The starting design is a 126-residue nanobody against a nuclear transport factor 2 family protein from an unclassified Pelagibacterium.

Target: MKRAKSDFDAFFQSYVRAYNRSLGESVDVHGIRSHFSESFIAAGPGTVMTGDNDETFTETLQKGYAFYKSIGTRRMEVTSVEVTDIDEEHYLAKVGYQAQYEKDGEAIAIPFCVSYLLEERDGRLKVFGFVAGDEMELYRQHGLIER

Starting design: QVQLQESGGGLVQAGGSLTLSCAVSGLTSSYYAIGWFRQAPGKEREFVAAINWGNGRTYYTDSVKGRFTISRDNAKNTVFLQMNSLKPEDTAVYYCAARELLIAPFGILPGDFDYWGQGTQVTVSS

Backbone model:
């Protein structure tokens, strides 16, 4: 393994710190986008999308954070990082998170995982793809949204 | 600008069939979902069915599964709702709606249904 496990831990901590800053007054677009390659694949239940790391991504990030704020998101934490080398320049990382919410005075915590494809780019790690679960179903199950 | 225009509503006997059409224009990518909602008198608007414009994957509310089929014809820029085995409780104004799919930090989120047609009346007589 060319990279130490701690490099992957630091990468996802940096990503989550940018996420948490973005729950504040404004979205840290640069902090988030700096973790992505120029182009990437995003997959979830029932869909696969291609994304470009440009102003379109900025716009969808802004809308996504508006949603996260609307459901009472308070903080995201990384709980685990499991890395498999694909080759010397590509990795699969399965990342565990715990998200914390407040709704109607009630504290709610939701664990979930996302799988990432990472590449080496000029000595840095970049996400070139990810596969996520059904976020909306988790929110319904925990009473954060109605449908 | 996304624009939606419904057609095909009308009066039909219980047990009958009807096809609704939604003409779609102004999509800026293939990453939209186009769907149908309905609102009966005195009730809240409710989700009926949706289709992802790009890959054709479909979603249905439980009460219409097996009776309604949503489909799309990308060449004609049209989404269809085939309604079979109609019941009086299916009587409503049916709206075509669209939402973007959003790439978000931890997954793909549905955007809000921000684009709506004017609606078409479906009346199922007993």
């Amino acid at each position: 393994m060319k990279r130490a496990k701690s490099d992957f831990d630091a990468f996802f901590q940096s990503y989550v710190r940018a996420y948490n800053r973005s729950l504040g007054e404004s979205v840290d677009v640069h902090g988030i986008r700096s973790h992505f390659s120029e182009s990437f694949i995003a997959a979830g239940p029932g869909t696969v999308m291609t994304g470009d790391n440009d102003e379109t991504f900025t716009e969808t990030l802004q809308k996504g954070y508006a949603f996260y704020k609307s459901i009472g998101t308070r903080r995201m934490e990384v709980t685990s990082v499991e890395v498999t080398d694909i080759d010397e320049e590509h990795y699969l990382a399965k990342v565990g998170y715990q998200a914390q919410y407040e709704k109607d005075g009630e504290a709610i915590a939701i664990p979930f995982c996302v799988s990432y494809l990472l590449e080496e780019r000029d000595g840095r790690l970049k996400v070139f793809g990810f596969v996520a679960g059904d976020e909306m179903e988790l929110y319904r199950q925990h009473g954060l949204i109605e449908r | 600008q996304v624009q939606l225009q419904e057609s095909g509503g009308g009066l039909v006997q219980a047990g009958g069939s009807l096809t609704l059409s939604c003409a779609v224009s102004g999509l800026t990518s293939s990453y939209y979902a186009i769907g149908w909602f309905r609102q009966a008198p005195g009730k809240e608007r409710e989700f009926v069915a949706a289709i992802n414009w790009g890959n054709g994957r479909t979603y249905y509310t439980d009460s219409v599964k097996g009776r309604f089929t949503i489909s799309r014809d990308n060449a004609k820029n049209t989404v269809f709702l085939q309604m079979n085995s109609l019941k009086p409780e299916d009587t409503a104004v049916y709206y075509c709606a669209a939402r973007e799919l959003l790439i978000a930090p931890f997954g793909i989120l549905p955007g809000d249904f921000d684009y709506w047609g004017q609606g078409t009346q479906v009346t199922v007589s007993s």

All structures and binding effects here are inferred by computation, not observed. Numbering is sequential along each chain and follows no antibody scheme.

The nanobody sits mainly on its CDR3 loop. Its I103 and I108 lie against the target's strands, while its P105 and F106 reach a tyrosine-rich surface that includes target Y15 and Y19. CDR1 and CDR2 add contacts between target G46 and T50. This design is the first reference for comparing mutants.

The first mutant is Y59W/L101F/I108W. In CDR2, Y59 has no stable contact; in CDR3, L101 touches target M49, and I108 touches target A42, A43, T47 and M49. Once these mutations are adopted, the binder is predicted to bind far more loosely. No reliable pose emerges, so crowding by the larger rings is only a possible cause.

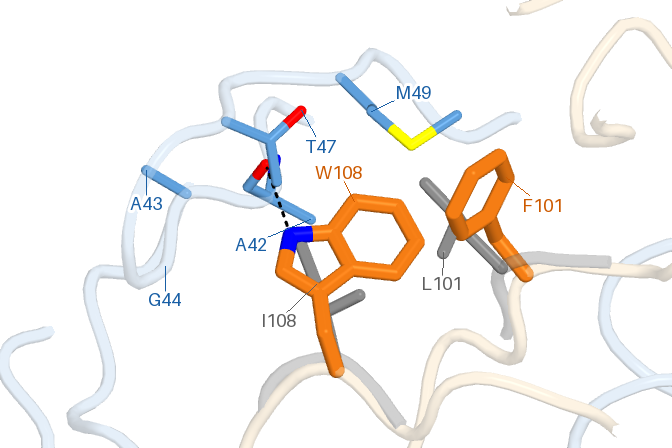
I108W and L101F near target A42, T47 and M49, with old side chains gray, new ones orange and target residues blue. Here and below, any dashes link polar atoms that lie close in one sampled model; the text follows the consensus of the predictions, so the two can differ.

Y31N/G111L replaces a CDR1 tyrosine that touches target M49 and hydrogen-bonds to target T50, along with a CDR3 glycine lacking steady contacts. With both included, the binder is expected to track the reference closely. N31 keeps only the M49 contact and L111 finds no partner, suggesting that the tyrosine's hydrogen bonds are dispensable.

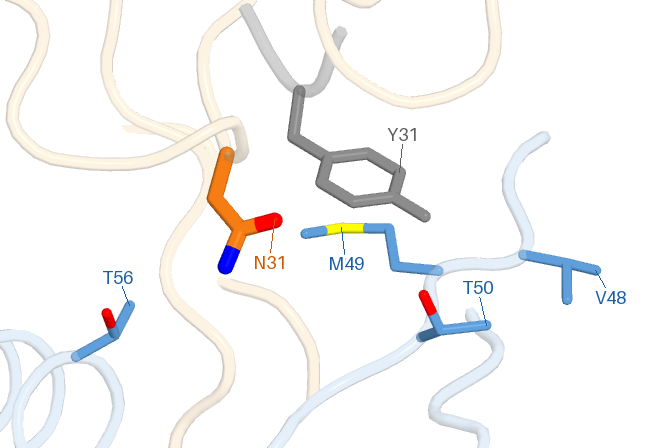
Y31N beside target M49, T50 and T56.

I103M/A104M/I108W alters I108 again, together with A104, which touches target Y68, and I103, which contacts target F40, A42, M49, F57, T60 and F130. This mutant should, by prediction, bind far less avidly than the reference. M104 spreads along a target helix, but W108 loses target A42 and A43, and binder P105 loses its backbone hydrogen bond to target Y15. The added bulk probably displaces the loop.

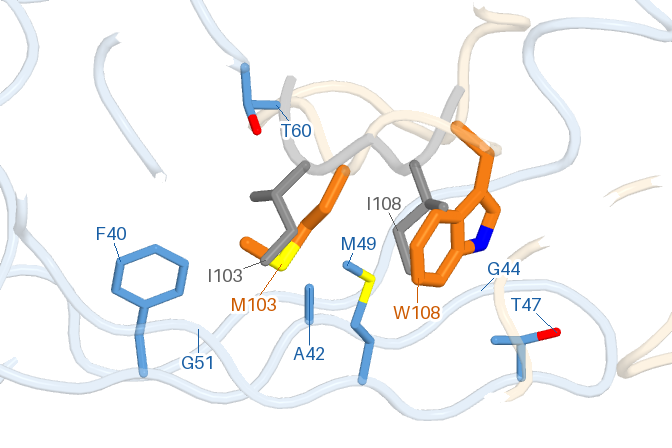
I103M and I108W near target F40, A42, T47 and M49.

The binder is next changed by E100Q/A104S/G107W. E100 forms a salt bridge with target K63, A104 meets target Y68, and G107 grazes target F130, A132 and E135. What follows for modelled binding is severe impairment. The complex cannot be placed confidently; a lost charge pair or too little room for tryptophan could be responsible.

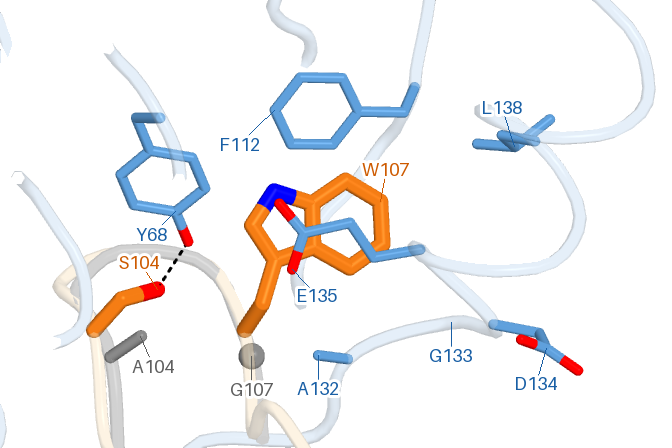
G107W and A104S near target Y68, A132 and E135.

P105L/F106T replaces the proline contacting target Y15, Y19, L61, Y65 and Y68, and the phenylalanine nestled among target Y15, Y19, M76, Y97 and F112. What this does to predicted binding is reduce it sharply. No dependable pose results. The site plausibly needs proline's rigid turn, the aromatic ring, or both.

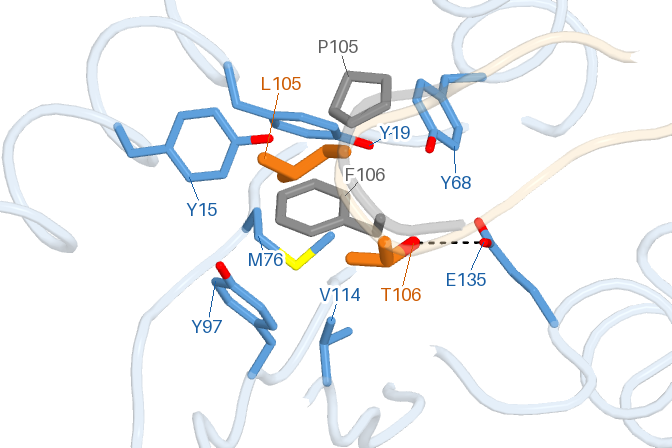
F106T and P105L among target Y15, Y19, Y68 and Y97.

G54N/P110K changes a CDR2 glycine without stable contacts and a CDR3 proline resting on target M136. Once the pair is adopted, the modelled binder holds the target more tightly, and it becomes the reference. N54 hydrogen-bonds to target T50, and K110 to target T47 and the P45 backbone. Either set of bonds may explain the gain, as may binder Y31 shifting onto target T56 and T60.

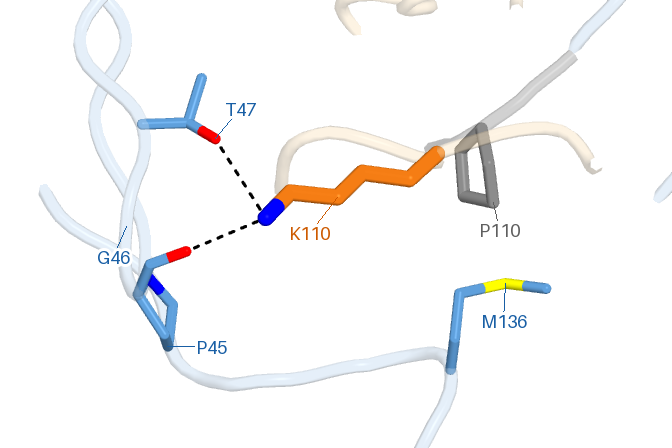
P110K near target P45, T47 and M136.

A104T/G111M/D112F alters the alanine against target Y68 and two CDR3 residues with no steady partners. With these included, the binder is predicted to outbind the reference, so all three are carried forward. T104 adds a hydrogen bond to target Y68, M111 meets target F67, and binder F112 covers target M136, I145 and R147. A broader nonpolar interface probably helps, though no single mutation can be credited.

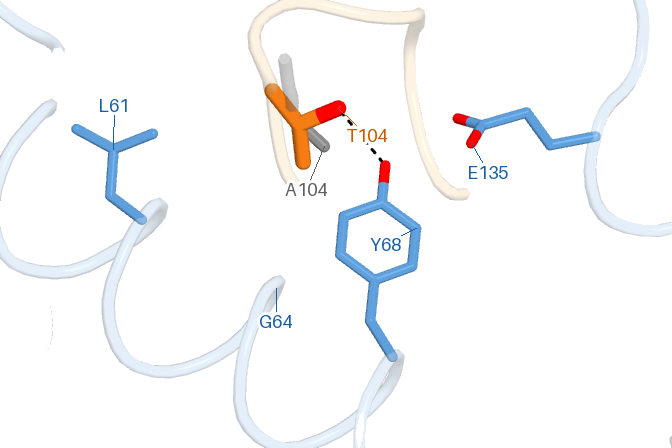
A104T beside target L61, G64 and Y68.

I108L/F112A changes the isoleucine on target A42, A43 and M49 and trims the new phenylalanine on target M136, I145 and R147. The mutant is expected to bind less avidly than the reference. L108 keeps the strand contacts, whereas A112 disengages and binder D114 loses a salt bridge to target R147. The missing ring may matter, but so may leucine's different branching.

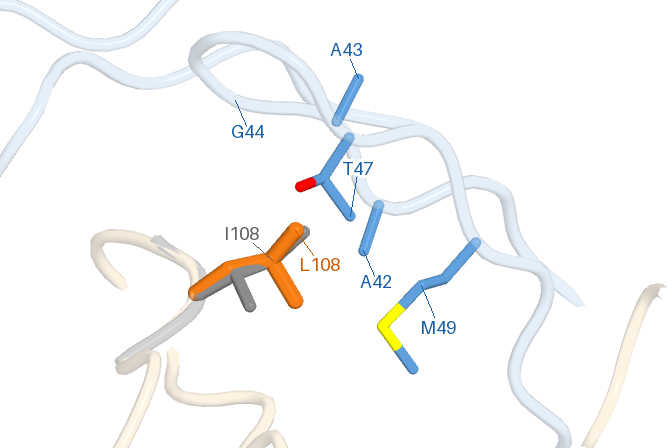
I108L against target A42, A43, T47 and M49.

L109G/F112Y removes a side chain spanning target G64, F67, Y68, E135 and M136, and adds a hydroxyl to the ring beside target I145. Its computed effect is to reduce binding greatly. The pose is uncertain, but losing leucine's packing while making the loop more flexible seems the likelier cause.

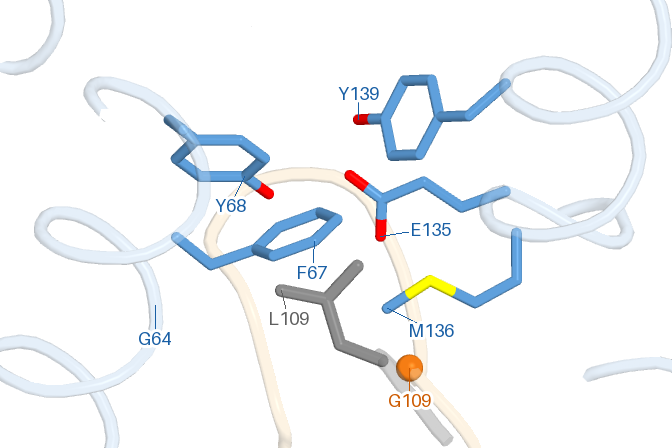
L109G near target F67, Y68, E135 and M136.

In N52E/T104V, the original CDR2 asparagine brushes target M49, and the threonine hydrogen-bonds to target Y68. Once both are replaced, the binder is predicted to bind about as before. E52 gains a hydrogen bond to target T47, while V104, lacking a hydroxyl, only skims target Y68. The effects may cancel, or both may be small.

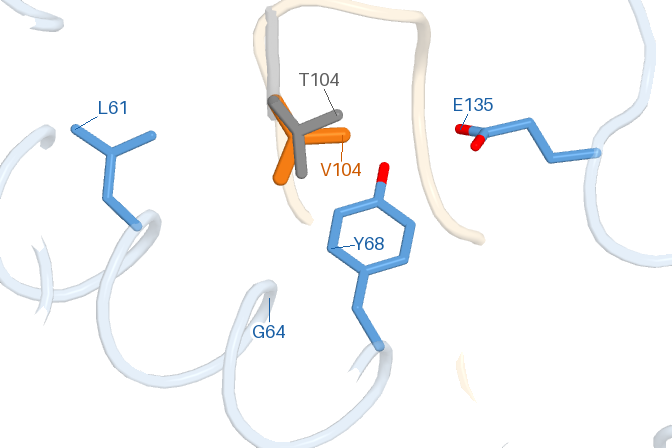
T104V beside target G64, Y68 and E135.

Y31N/F112D removes two binder rings, one on target M49, T56 and T60, the other on target M136, I145 and R147. As long as both mutations are present, modelled binding stays close to the reference. D112 has no stable contact, but N31 hydrogen-bonds to target T60 and binder N54 engages target M49 and T50, perhaps compensating.

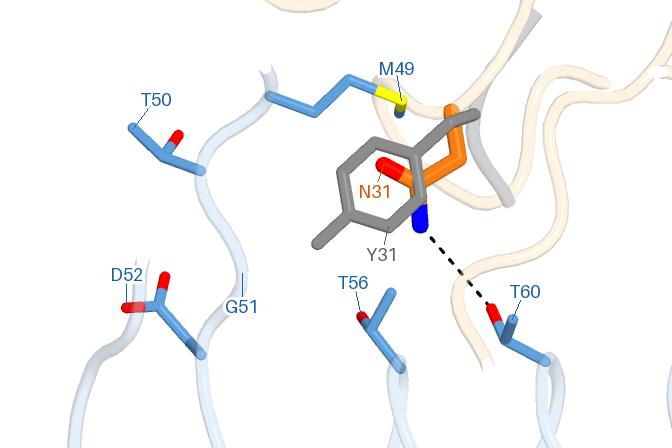
Y31N near target M49, T56 and T60.

N52R/Y59L changes two CDR2 residues: N52 grazes target M49, and Y59 now hydrogen-bonds to the backbone of target G46. This mutant is predicted to bind less avidly than the reference. R52 makes only glancing contacts, L59 cannot keep the hydrogen bond, and binder N55 loses its own to target V48. A weaker hold on this stretch of backbone is a likely reason.

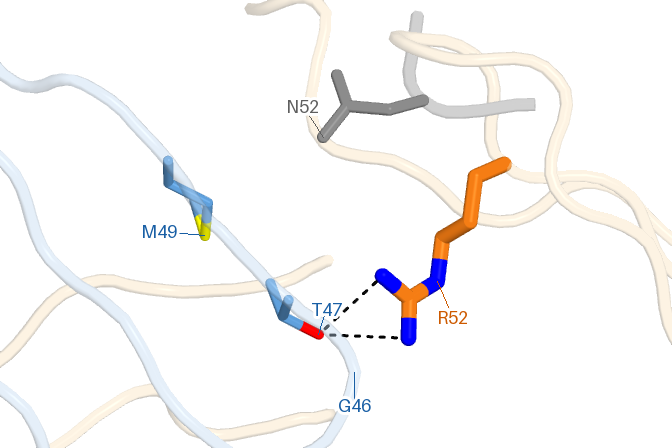
N52R near target G46, T47 and M49.

The binder is then changed by Y31N/L102F, where Y31 touches target M49, T56 and T60, and L102 touches target T60 and K63. What follows for computed binding is no net effect. N31 retains target M49, binder N54 again engages target M49 and T50, and F102 lies on target K63 and G64. That helix face apparently accepts either hydrophobic side chain.

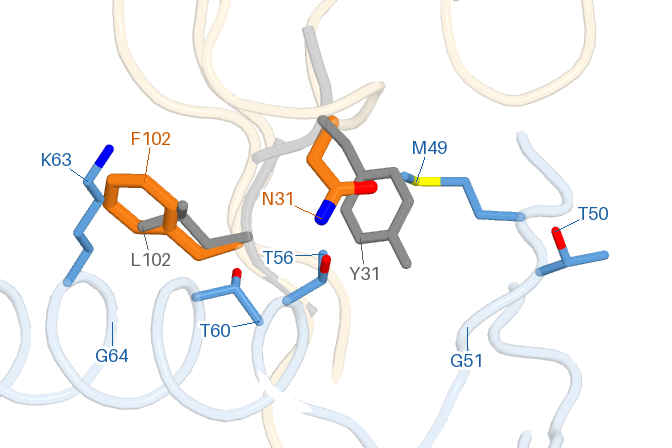
Y31N and L102F near target M49, T60, K63 and G64.

L109I/M111G reshapes the leucine on target G64, F67, Y68, E135 and M136, and removes the methionine on target F67. What it does to predicted binding is reduce it. I109 no longer reaches target E135 or M136, and G111 has no steady contact. Thinner packing against these helices, from either mutation, probably accounts for the decline.

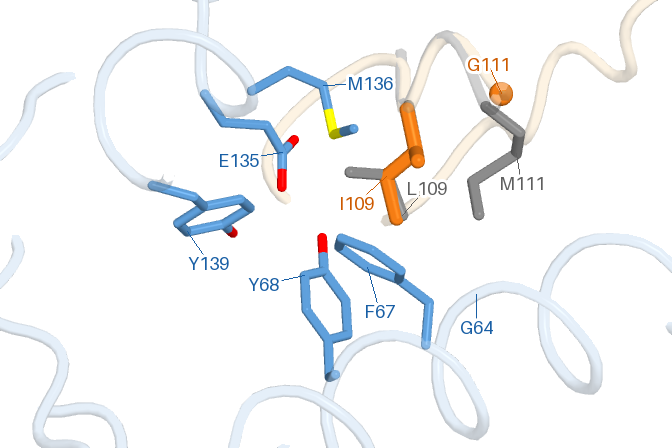
L109I and M111G near target F67, Y68, E135 and M136.

Y31N/N55G replaces the tyrosine on target M49, T56 and T60, and a CDR2 asparagine bonded to the backbone of target V48. Once these are adopted, the binder is expected to bind more tightly, and it becomes the reference. N31 hydrogen-bonds to target T60, G55 has no stable contact, and binder N54 touches target M49 and bonds to both the backbone and side chain of target T50. Earlier mutants containing Y31N were neutral, so glycine may help by letting CDR2 settle, although it is not tested alone.

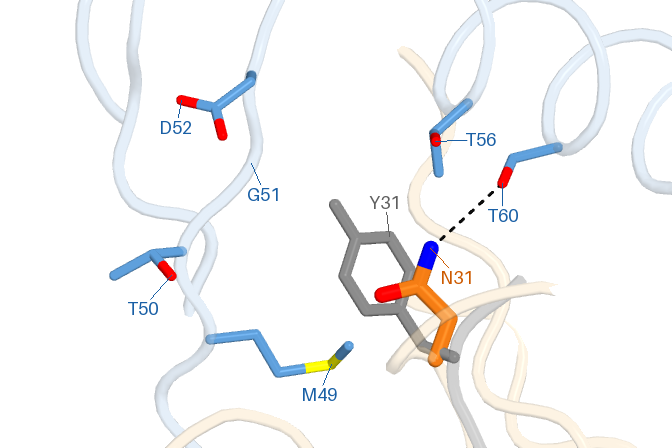
Y31N beside target M49, T50 and T60.

N52Q/L101M alters an asparagine that now grazes target T47 and the leucine on target M49. With both included, the binder is predicted to keep level with the reference. Q52 hydrogen-bonds to target T47 and the V48 backbone, and M101 stays on target M49. The contacts do not explain why the added bonds bring no gain.

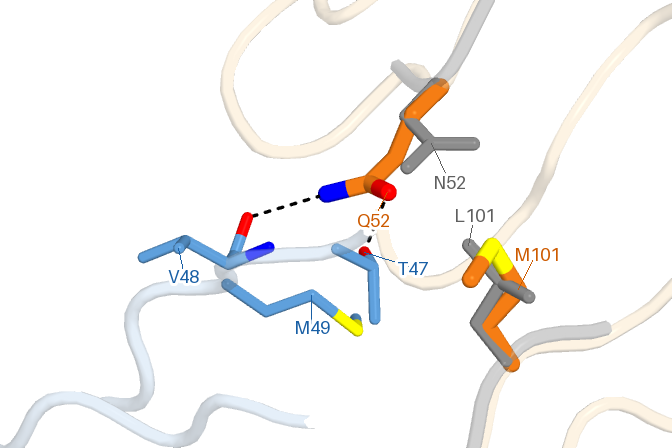
N52Q and L101M near target T47, V48 and M49.

The best design overall carries Y31N/G54N/N55G/A104T/P110K/G111M/D112F. It has a confidently modelled interface and is predicted to bind far better than the starting design.

Final design: QVQLQESGGGLVQAGGSLTLSCAVSGLTSSNYAIGWFRQAPGKEREFVAAINWNGGRTYYTDSVKGRFTISRDNAKNTVFLQMNSLKPEDTAVYYCAARELLITPFGILKMFFDYWGQGTQVTVSS

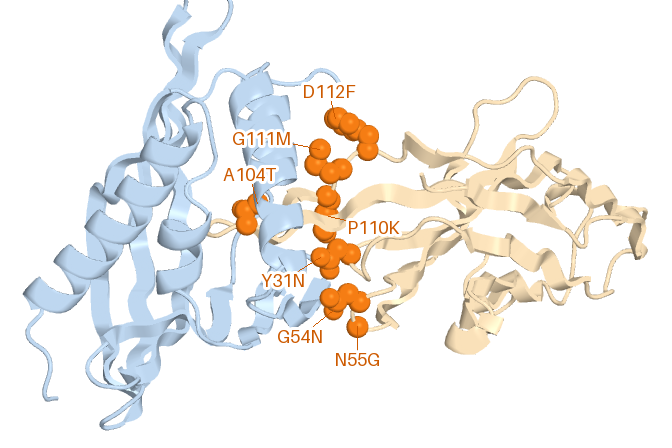
The final complex, with the target pale blue, the binder pale orange and side chains that differ from the start as orange spheres.

For this target, the predictions favor a closely fitted, largely hydrophobic CDR3: I103 and I108 on the strands, P105 and F106 among the tyrosines, and L109 across two helices. Around that core, they favor a small hydrogen-bonding side chain at 104 combined with large nonpolar ones at 111 and 112. Polar binder residues suit the rim, with N31, N54, Y59 and K110 supplying hydrogen bonds, glycine at 55, and E100 and D114 pairing with target K63 and R147. Binder positions 101 and 102 appear to tolerate some hydrophobic exchange.

The predictions disfavor mutants that put tryptophan at 107 or 108, replace P105 and F106 together, strip packing from 109 and 111, or break CDR2's hold on the backbone around target G46. Because every mutant combines mutations, these preferences are firmer for the combinations than for any single position.